The target was a DUF721 domain-containing protein from a candidate division Zixibacteria bacterium.

Target sequence: MAREPEKIGGLIAGYLDKLGFSSRLGKQEAVLHWSEIVGPRIAQETQAVRIDGDTLVVKVTQAAWRQQLSFLKGELLAKLDSKLEKGCIKDIRFI

Starting antibody Fv, numbered sequentially along each chain: VH: EVQLQQSGPELEKPGASVKISCMASGYTGTIDEMNWVKQSNGKSLEWIGNILLNIGNTRYNQKFKDKATLTVDKSSSTAYMQLKSLTSEDSAVYYCARQRISFPGSNYFDYWGQGTSVTVSS VL: DIVMTQSPATLSVTPGDRVSLSCRASQSVSYYLHWYQQKSHESPRLLIKYASQSVIPSRFSGSGSGSDFTLSINSVEPEDVGVYYCQNSYSSVYTFGSGTKLEIK

Co-folded model of the target and the binder:
């Protein structure tokens, strides 16, 4: 049973979601909107660079921050789940 | 509850250095930055910089880069700010203020120390 | 640096008044704008985070985004006397407005 498609960008997302493609759109949202998801302070130290399977790859500019961000991985995954389809990102790799 | 206790007032001569402390007690979270803020003439607020309490990594406002040095003693949860080459323009109240780094990121100062008055007299 | 401009510099009011304090940024700060209250002989205290999120349910509310922000007090009480500061946390250098002093006539 199809919902009425949404106009423009929302129409595309609604149709793809109905066909089971929402996890691909959700993964790309993590890369495209990284700074909006994590806020400017974390965005100053990081850059989401790509998706490898279900893993988000995040470049960290300073090594000291890499370890600190690893302690926050659980909170980060929870934030991604709240902004994206739950479970579409299963891990984060800090490089 | 987090509580920030700063060291007492300082009276110094031009050209001297001063080091003020900010001890954090209570809950401190996994990632906290201690910020330092200058209040001049009882009103103007300027951000000096901050330091990650658990690793000592610093960030400075360029205006204060050659004036202030931020350090931390992780074992006592105490942040320090040293001001060097004091002039009358350094006379102010200096605050420490906590910023927790979490998701969604905290970018505000939720706890402030009581302030430390620094007076530079000729 | 992003310059934060607050107006008015001083606001003299009668208890019970509804008042609004303005904060304008020289560039967009999105919603990374916070409000602090400083009473006489005290340190600043966080009132509003992220433009509109009250720290404690109170007579204070915030609105705006981008570069134009307002702090509202729906019914001023004598204990509200103090200076109110807005703060940008969007840029790498955090900046404060010059403050609005609220006083009772």
């Amino acid at each position: 049973m199809a919902r009425e498609p949404e106009k423009i960008g929302g129409l595309i997302a609604g149709y793809l979601d109905k066909l089971g493609f929402s996890s691909r759109l959700g993964k790309q949202e993590a890369v495209l909107h990284w700074s909006e998801i994590v806020g400017p302070r974390i965005a100053q130290e990081t850059q989401a660079v790509r998706i490898d399977g279900d893993t988000l790859v995040v470049k960290v500019t300073q090594a000291a921050w890499r370890q600190q961000l690893s302690f926050l991985k659980g909170e980060l995954l929870a934030k991604l789940d709240s902004k994206l389809e739950k479970g579409c990102i299963k891990d984060i790799r800090f490089i | 509850e987090v509580q920030l206790q700063q060291s007492g007032p300082e009276l110094e001569k031009p050209g001297a250095s001063v080091k003020i402390s900010c001890m954090a007690s209570g809950y401190t979270g996994t990632i906290d930055e201690m910020n330092w803020v200058k209040q001049s003439n009882g009103k103007s607020l300027e951000w000096i910089g901050n330091i990650l309490l658990n690793i000592g990594n610093t960030r400075y406002n360029q205006k204060f880069k050659d004036k202030a040095t931020l350090t931390v003693d992780k074992s006592s949860s105490t942040a320090y700010m040293q001001l060097k080459s004091l002039t009358s323009e350094d006379s102010a109240v200096y605050y420490c203020a906590r910023q927790r780094i979490s998701f969604p990121g905290s970018n505000y100062f939720d706890y402030w120390g009581q302030g430390t008055s620094v007076t530079v007299s000729s | 640096d992003i310059v934060m401009t607050q107006s008015p510099a001083t606001l003299s009011v009668t208890p019970g008044d509804r008042v609004s304090l303005s904060c304008r940024a020289s560039q967009s700060v999105s919603y990374y704008l916070h409000w602090y209250q400083q009473k006489s002989h005290e340190s600043p205290r966080l009132l509003i985070k992220y433009a509109s999120q009250s720290v404690i349910p109170s007579r204070f509310s915030g609105s705006g985004s981008g570069s134009d922000f307002t702090l509202s007090i729906n019914s001023v009480e004598p204990e509200d006397v103090g200076v109110y500061y807005c703060q940008n946390s969007y840029s790498s250098v955090y900046t404060f407005g010059s403050g609005t002093k609220l006083e009772i006539k």

All structures and effects on binding described here were computed, not measured.

## Design 1: heavy-chain 107

Following heavy-chain p.Asn107Trp, predicted binding was reduced. Asn107, in CDR-H3, had only grazed the target's Pro40 and Arg41. The variant could not be placed reliably, but tryptophan may have been too bulky here.

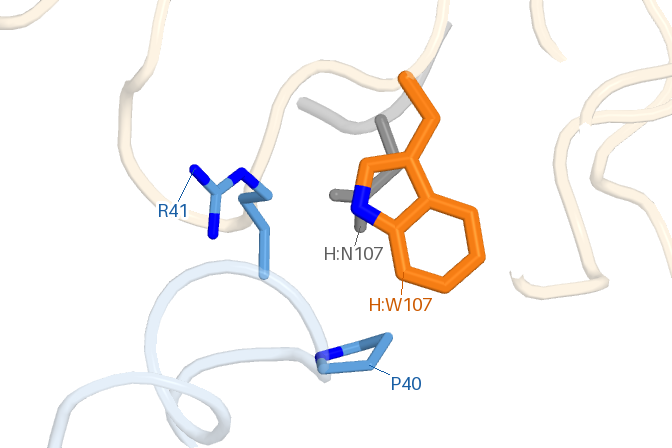
Heavy-chain p.Asn107Trp beside Pro40 and Arg41, with the old side chain gray, the new one orange and target residues blue. Here and below, any dashes link polar atoms that lie close in one sampled model; the discussion ignores those that don't recur across predictions.

## Design 2: heavy-chain 31 and 57

Upon heavy-chain p.Ile31Phe + p.Asn57Gln, the complex was predicted to form more readily. In CDR-H1, Ile31 had rested against the target's Gln68 and Leu72, whereas Phe31 met Gln68 and Trp65, a plausible aromatic partner. In CDR-H2, the longer Gln57 traded a hydrogen bond to target Gln62 for bonds to Glu45 and Trp65. Either edit could have helped, and both entered the working design.

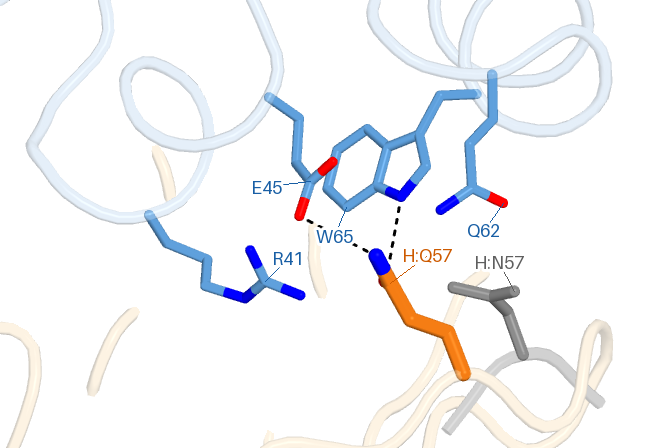
Heavy-chain p.Asn57Gln with target Arg41, Glu45, Gln62 and Trp65.

## Design 3: heavy-chain 55 and 103

For the heavy-chain p.Ile55Glu + p.Phe103Glu variant, predicted binding strength shrank sharply. Ile55 had touched the target's Ala64, while Phe103 had nestled among Ile37, Val38, Glu75, Leu76 and Lys79. No dependable complex emerged. Burying charges in largely nonpolar surroundings was probably costly, though the edits' shares could not be separated.

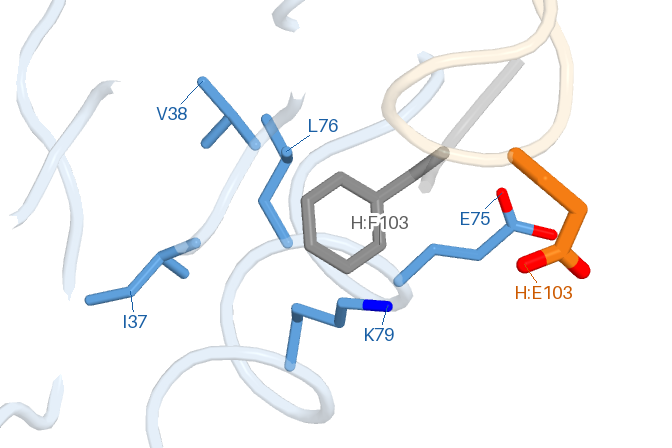
Heavy-chain p.Phe103Glu with target Ile37, Val38, Glu75, Leu76 and Lys79.

## Design 4: heavy-chain 31 and 103

Following heavy-chain p.Phe31Met + p.Phe103Tyr, modelled binding was reduced. Met31 kept the target's Trp65 and Gln68 and added Leu72, but Tyr103 lost the phenylalanine's packing and only skimmed Glu75. The antibody also shifted on the target. The added hydroxyl may have suited that pocket poorly, although the methionine could have contributed.

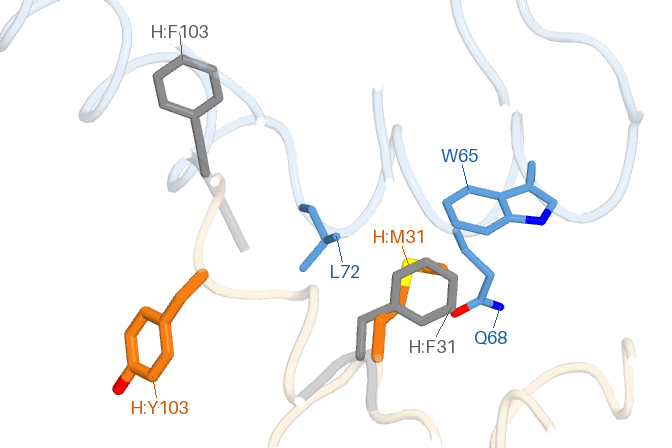
Heavy-chain p.Phe31Met + p.Phe103Tyr with target Trp65, Gln68 and Leu72, the old binder overlaid on the new pose.

## Design 5: heavy-chain 55

Upon heavy-chain p.Ile55Thr, the complex was expected to form less readily. Ile55 had lain against the target's Ala64, and the smaller, more polar threonine left the binding position uncertain. This lone edit suggested that hydrophobic bulk mattered here.

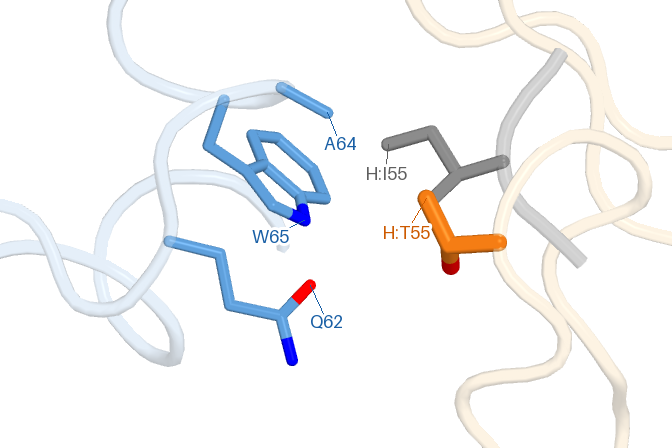
Heavy-chain p.Ile55Thr with target Gln62, Ala64 and Trp65.

## Design 6: heavy-chain 102 and light-chain 90

For the variant with heavy-chain p.Ser102Leu + light-chain p.Tyr90Gly, computed binding strength fell. Ser102 had brushed the target's Ile42 and Leu72, and Tyr90, in CDR-L3, had brushed Pro40. Such faint contacts did not explain the loss, and the variant gave no trustworthy structure to inspect.

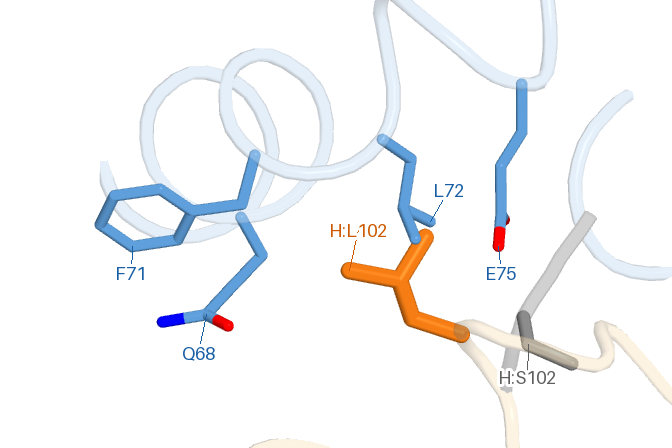
Heavy-chain p.Ser102Leu with target Gln68, Phe71, Leu72 and Glu75, overlaid on the earlier pose.

## Design 7: heavy-chain 33 and 104

Following heavy-chain p.Glu33Trp + p.Pro104Arg, predicted binding was greatly reduced. Glu33 had formed a salt bridge with the target's Arg41, while Pro104 had hardly reached Val38. The new complex could not be modelled with confidence. Tryptophan cannot form that salt bridge, a likely cost, and an arginine near target Lys79 may have added repulsion.

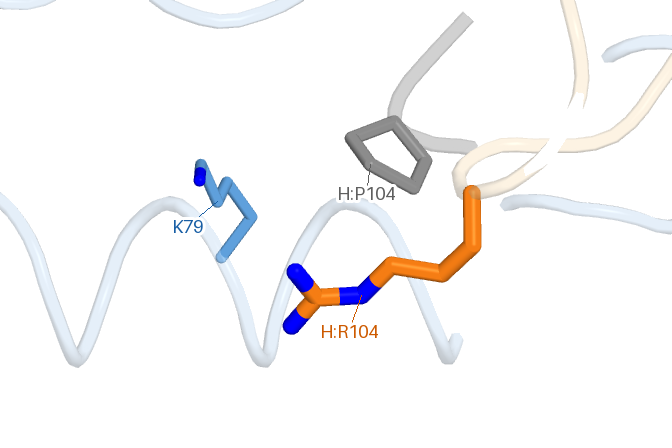
Heavy-chain p.Pro104Arg with target Lys79, overlaid on the earlier pose.

## Design 8: heavy-chain 107

Upon heavy-chain p.Asn107Glu, the complex was predicted to form much more readily. Where asparagine had only grazed the target's Pro40 and Arg41, glutamate settled against both and hydrogen-bonded to the Arg41 backbone. That backbone lies at the start of a helix, where exposed NH groups often welcome a carboxylate. Glutamate apparently supplied the reach without tryptophan's bulk.

Elsewhere, heavy-chain Phe31 gained contact with target Ala64, and the heavy-chain Ile101 backbone bonded to target Gln68. This became the working design.

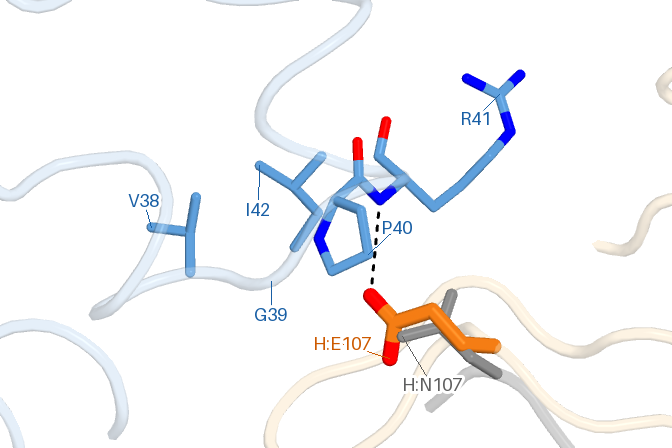
Heavy-chain p.Asn107Glu with target Val38, Gly39, Pro40, Arg41 and Ile42.

## Design 9: heavy-chain 31 and 33

For the heavy-chain p.Phe31Leu + p.Glu33Pro variant, expected binding strength dropped steeply. The edits removed the ring lying against the target's Ala64, Trp65 and Gln68, along with the salt bridge to Arg41. No reliable arrangement was found. Either loss could have mattered, and proline may also have distorted CDR-H1.

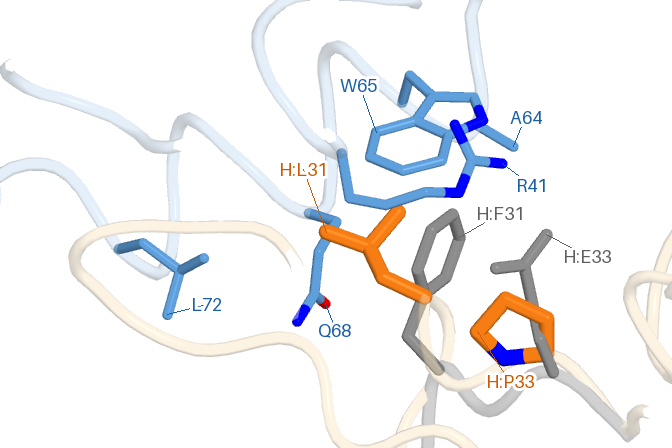
Heavy-chain p.Phe31Leu + p.Glu33Pro with target Arg41, Ala64, Trp65, Gln68 and Leu72, overlaid on the earlier pose.

## Design 10: light-chain 32

Following light-chain p.Tyr32Gly, predicted binding was weakened. This CDR-L1 tyrosine had covered the target's Gly39 and Pro40, whereas glycine made no lasting contact. Aromatic rings sit well against proline and glycine, so losing that flat surface probably explained the decline.

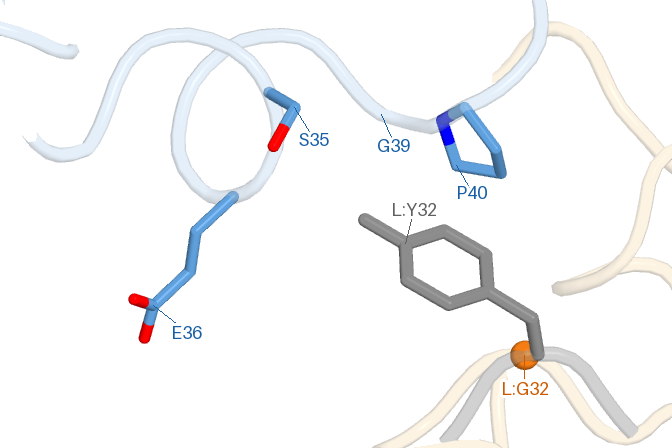
Light-chain p.Tyr32Gly with target Ser35, Glu36, Gly39 and Pro40.

## Design 11: heavy-chain 59 and light-chain 89

Upon heavy-chain p.Arg59Tyr + light-chain p.Ser89Phe, the modelled complex formed far less readily. Arg59 had leaned on the target's Arg41, despite their like charges, and hydrogen-bonded to Gln44. Tyr59 instead bonded to Glu45 and Trp65, while heavy-chain Gln57 lost its bonds to those same residues. Phe89 turned a faint touch on target Pro40 into packing against Pro40, Arg41 and Gln44. The new contacts may simply have displaced better ones.

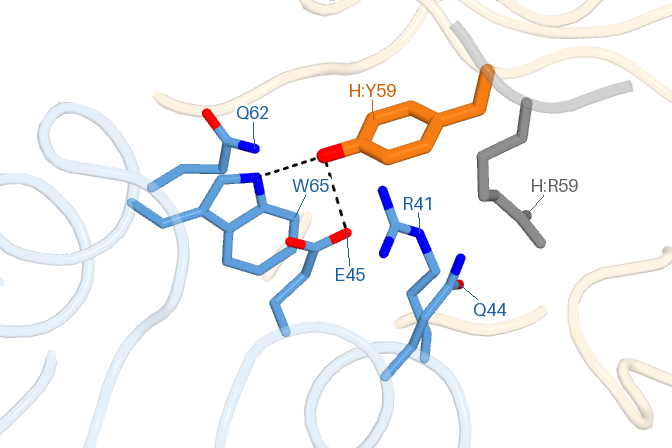
Heavy-chain p.Arg59Tyr with target Arg41, Gln44, Glu45, Gln62 and Trp65.

## Design 12: heavy-chain 31 and 52

For the heavy-chain p.Phe31Pro + p.Leu52Tyr variant, predicted binding strength shrank greatly. Phe31 and Leu52 had both pressed against the target's Trp65. The variant's placement was uncertain, but proline may have covered too little of this patch, or tyrosine may have crowded it.

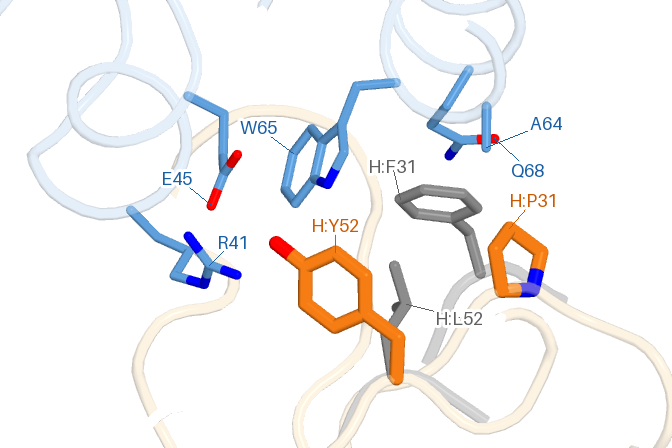
Heavy-chain p.Phe31Pro + p.Leu52Tyr with target Arg41, Glu45, Ala64, Trp65 and Gln68, overlaid on the earlier pose.

## Design 13: heavy-chain 106 and light-chain 89

Following heavy-chain p.Ser106Ile + light-chain p.Ser89Ile, computed binding was much reduced. Ser106 had lightly touched the target's Arg41 and Ile42, but Ile106 held no stable contact. Ile89, like the serine before it, merely brushed target Pro40. The heavy-chain Ile101 backbone also lost its bond to target Gln68, so the branched side chains may have disturbed CDR-H3.

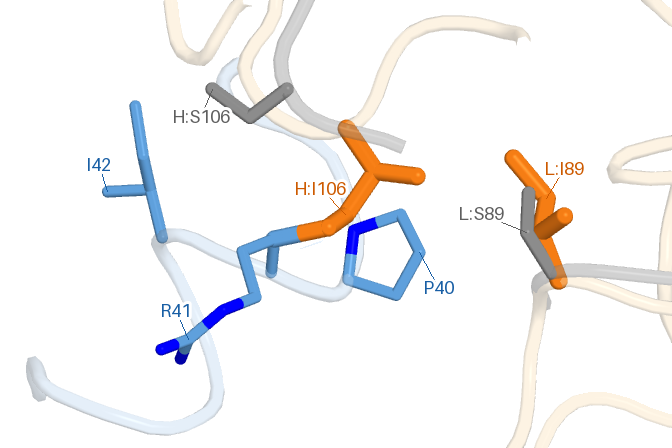
Heavy-chain p.Ser106Ile + light-chain p.Ser89Ile with target Pro40, Arg41 and Ile42.

## Design 14: heavy-chain 31 and 107

Upon heavy-chain p.Phe31Ile + p.Glu107Asp, the complex was expected to form far less readily. The restored Ile31 returned to the target's Gln68 and Leu72, giving up Ala64 and Trp65. Asp107 kept the negative charge but lost the bond to the target's Arg41 backbone, only skimming Pro40 and Arg41 as asparagine had. This suggested that length mattered at 107, though the accompanying edit prevented a clean comparison.

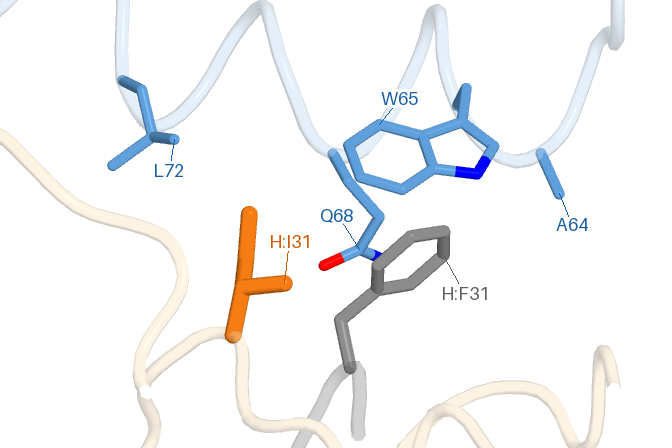
Heavy-chain p.Phe31Ile with target Ala64, Trp65, Gln68 and Leu72.

## Design 15: heavy-chain 59 and 102

For the heavy-chain p.Arg59Gly + p.Ser102Pro variant, modelled binding strength fell sharply. Gly59 lost the arginine's contacts with the target's Arg41 and Gln44. Pro102 sat more firmly against target Leu72 than serine had, but the neighbouring Ile101 lost its backbone bond to target Gln68. The missing arginine, a stiffer loop or both could have been responsible.

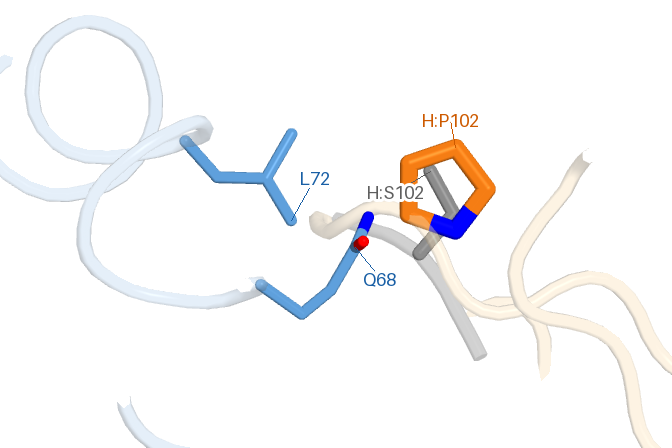
Heavy-chain p.Ser102Pro with target Gln68 and Leu72.

## Design 16: heavy-chain 104 and light-chain 30

Following heavy-chain p.Pro104Ser + light-chain p.Ser30Lys, predicted binding was enhanced. Neither original residue had held a consistent contact in the working design. Ser104 hydrogen-bonded to the target's Glu75 through both side chain and backbone, using a hydroxyl and an NH that proline lacks. Lys30 only just reached target Glu36, though their charges were complementary.

Heavy-chain Gln57 also gained a bond to target Arg41, while the bond from heavy-chain Ile101 to target Gln68 disappeared. Serine offered the clearer explanation, but neither edit was tested alone. Both joined the working design.

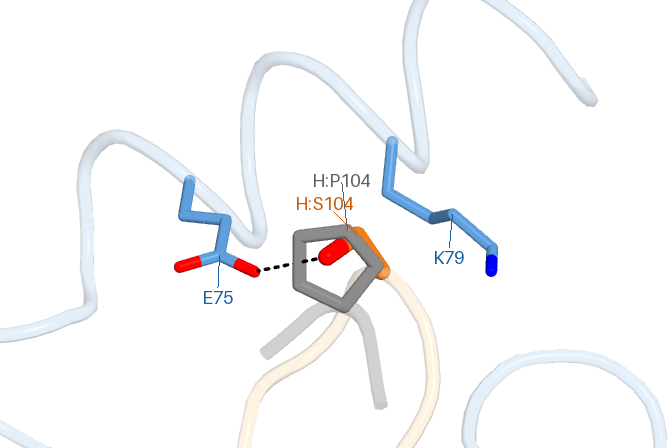
Heavy-chain p.Pro104Ser with target Glu75 and Lys79.

## Design 17: heavy-chain 52 and 106

Upon heavy-chain p.Leu52Gln + p.Ser106Thr, the complex was predicted to form less readily. Polar Gln52 lost leucine's contact with the target's Trp65, a plausible cost. Thr106 lay against target Ile42, whereas serine had met Arg41. Heavy-chain Glu33 also lost its packing against Arg41.

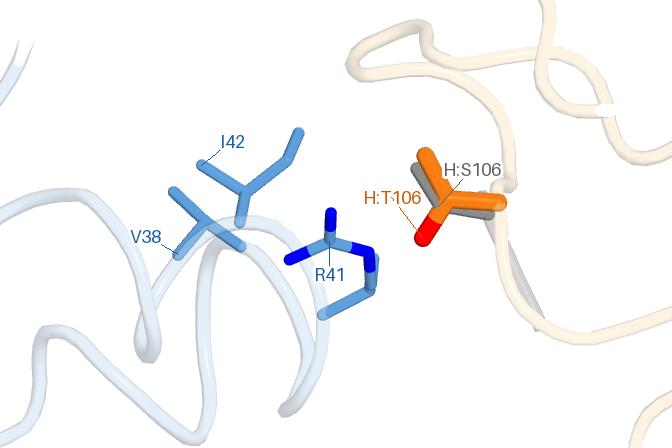
Heavy-chain p.Ser106Thr with target Val38, Arg41 and Ile42.

## What this target wants

Design 16 was the best overall, with a confidently modelled interface and much stronger predicted binding than the start. It carried heavy-chain p.Ile31Phe + p.Asn57Gln + p.Pro104Ser + p.Asn107Glu and light-chain p.Ser30Lys.

Final sequence: VH: EVQLQQSGPELEKPGASVKISCMASGYTGTFDEMNWVKQSNGKSLEWIGNILLNIGQTRYNQKFKDKATLTVDKSSSTAYMQLKSLTSEDSAVYYCARQRISFSGSEYFDYWGQGTSVTVSS VL: DIVMTQSPATLSVTPGDRVSLSCRASQSVKYYLHWYQQKSHESPRLLIKYASQSVIPSRFSGSGSGSDFTLSINSVEPEDVGVYYCQNSYSSVYTFGSGTKLEIK

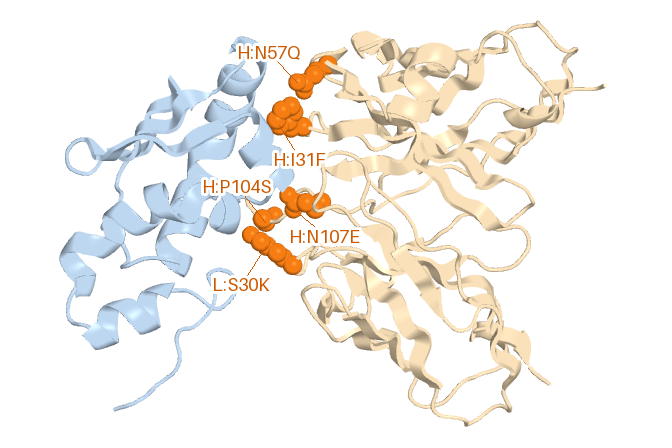
The final complex, with the target pale blue, the binder pale orange and side chains changed from the start as orange spheres.

The predictions favored hydrophobic cover on the target's helices. Heavy-chain Phe31, Leu52, Ile55 and Ile101 surrounded target Trp65, while heavy-chain Phe103 sat among the target's Val38, Ile42, Leu69, Leu72 and Leu76. Light-chain Tyr32 supplied a ring over target Gly39 and Pro40.

They also favored polar groups with the reach to meet their partners. On the heavy chain, Glu33 paired with target Arg41, and Glu107, the only edit shown to help by itself, bonded to that arginine's backbone. Heavy-chain Asn54 bonded to target Gln68, Gln57 to Arg41, Glu45 and Trp65, Arg59 to Gln44, and Ser104 to Glu75.

The predictions argued against tryptophan at heavy-chain 107, threonine at heavy-chain 55 and glycine at light-chain 32. With less certainty, because the edits came in pairs, they discouraged polar replacements at heavy-chain 52 and 103, shortening Glu107, replacing Phe31, Glu33 or Arg59, and enlarging the serines at heavy-chain 102 and 106 or light-chain 89.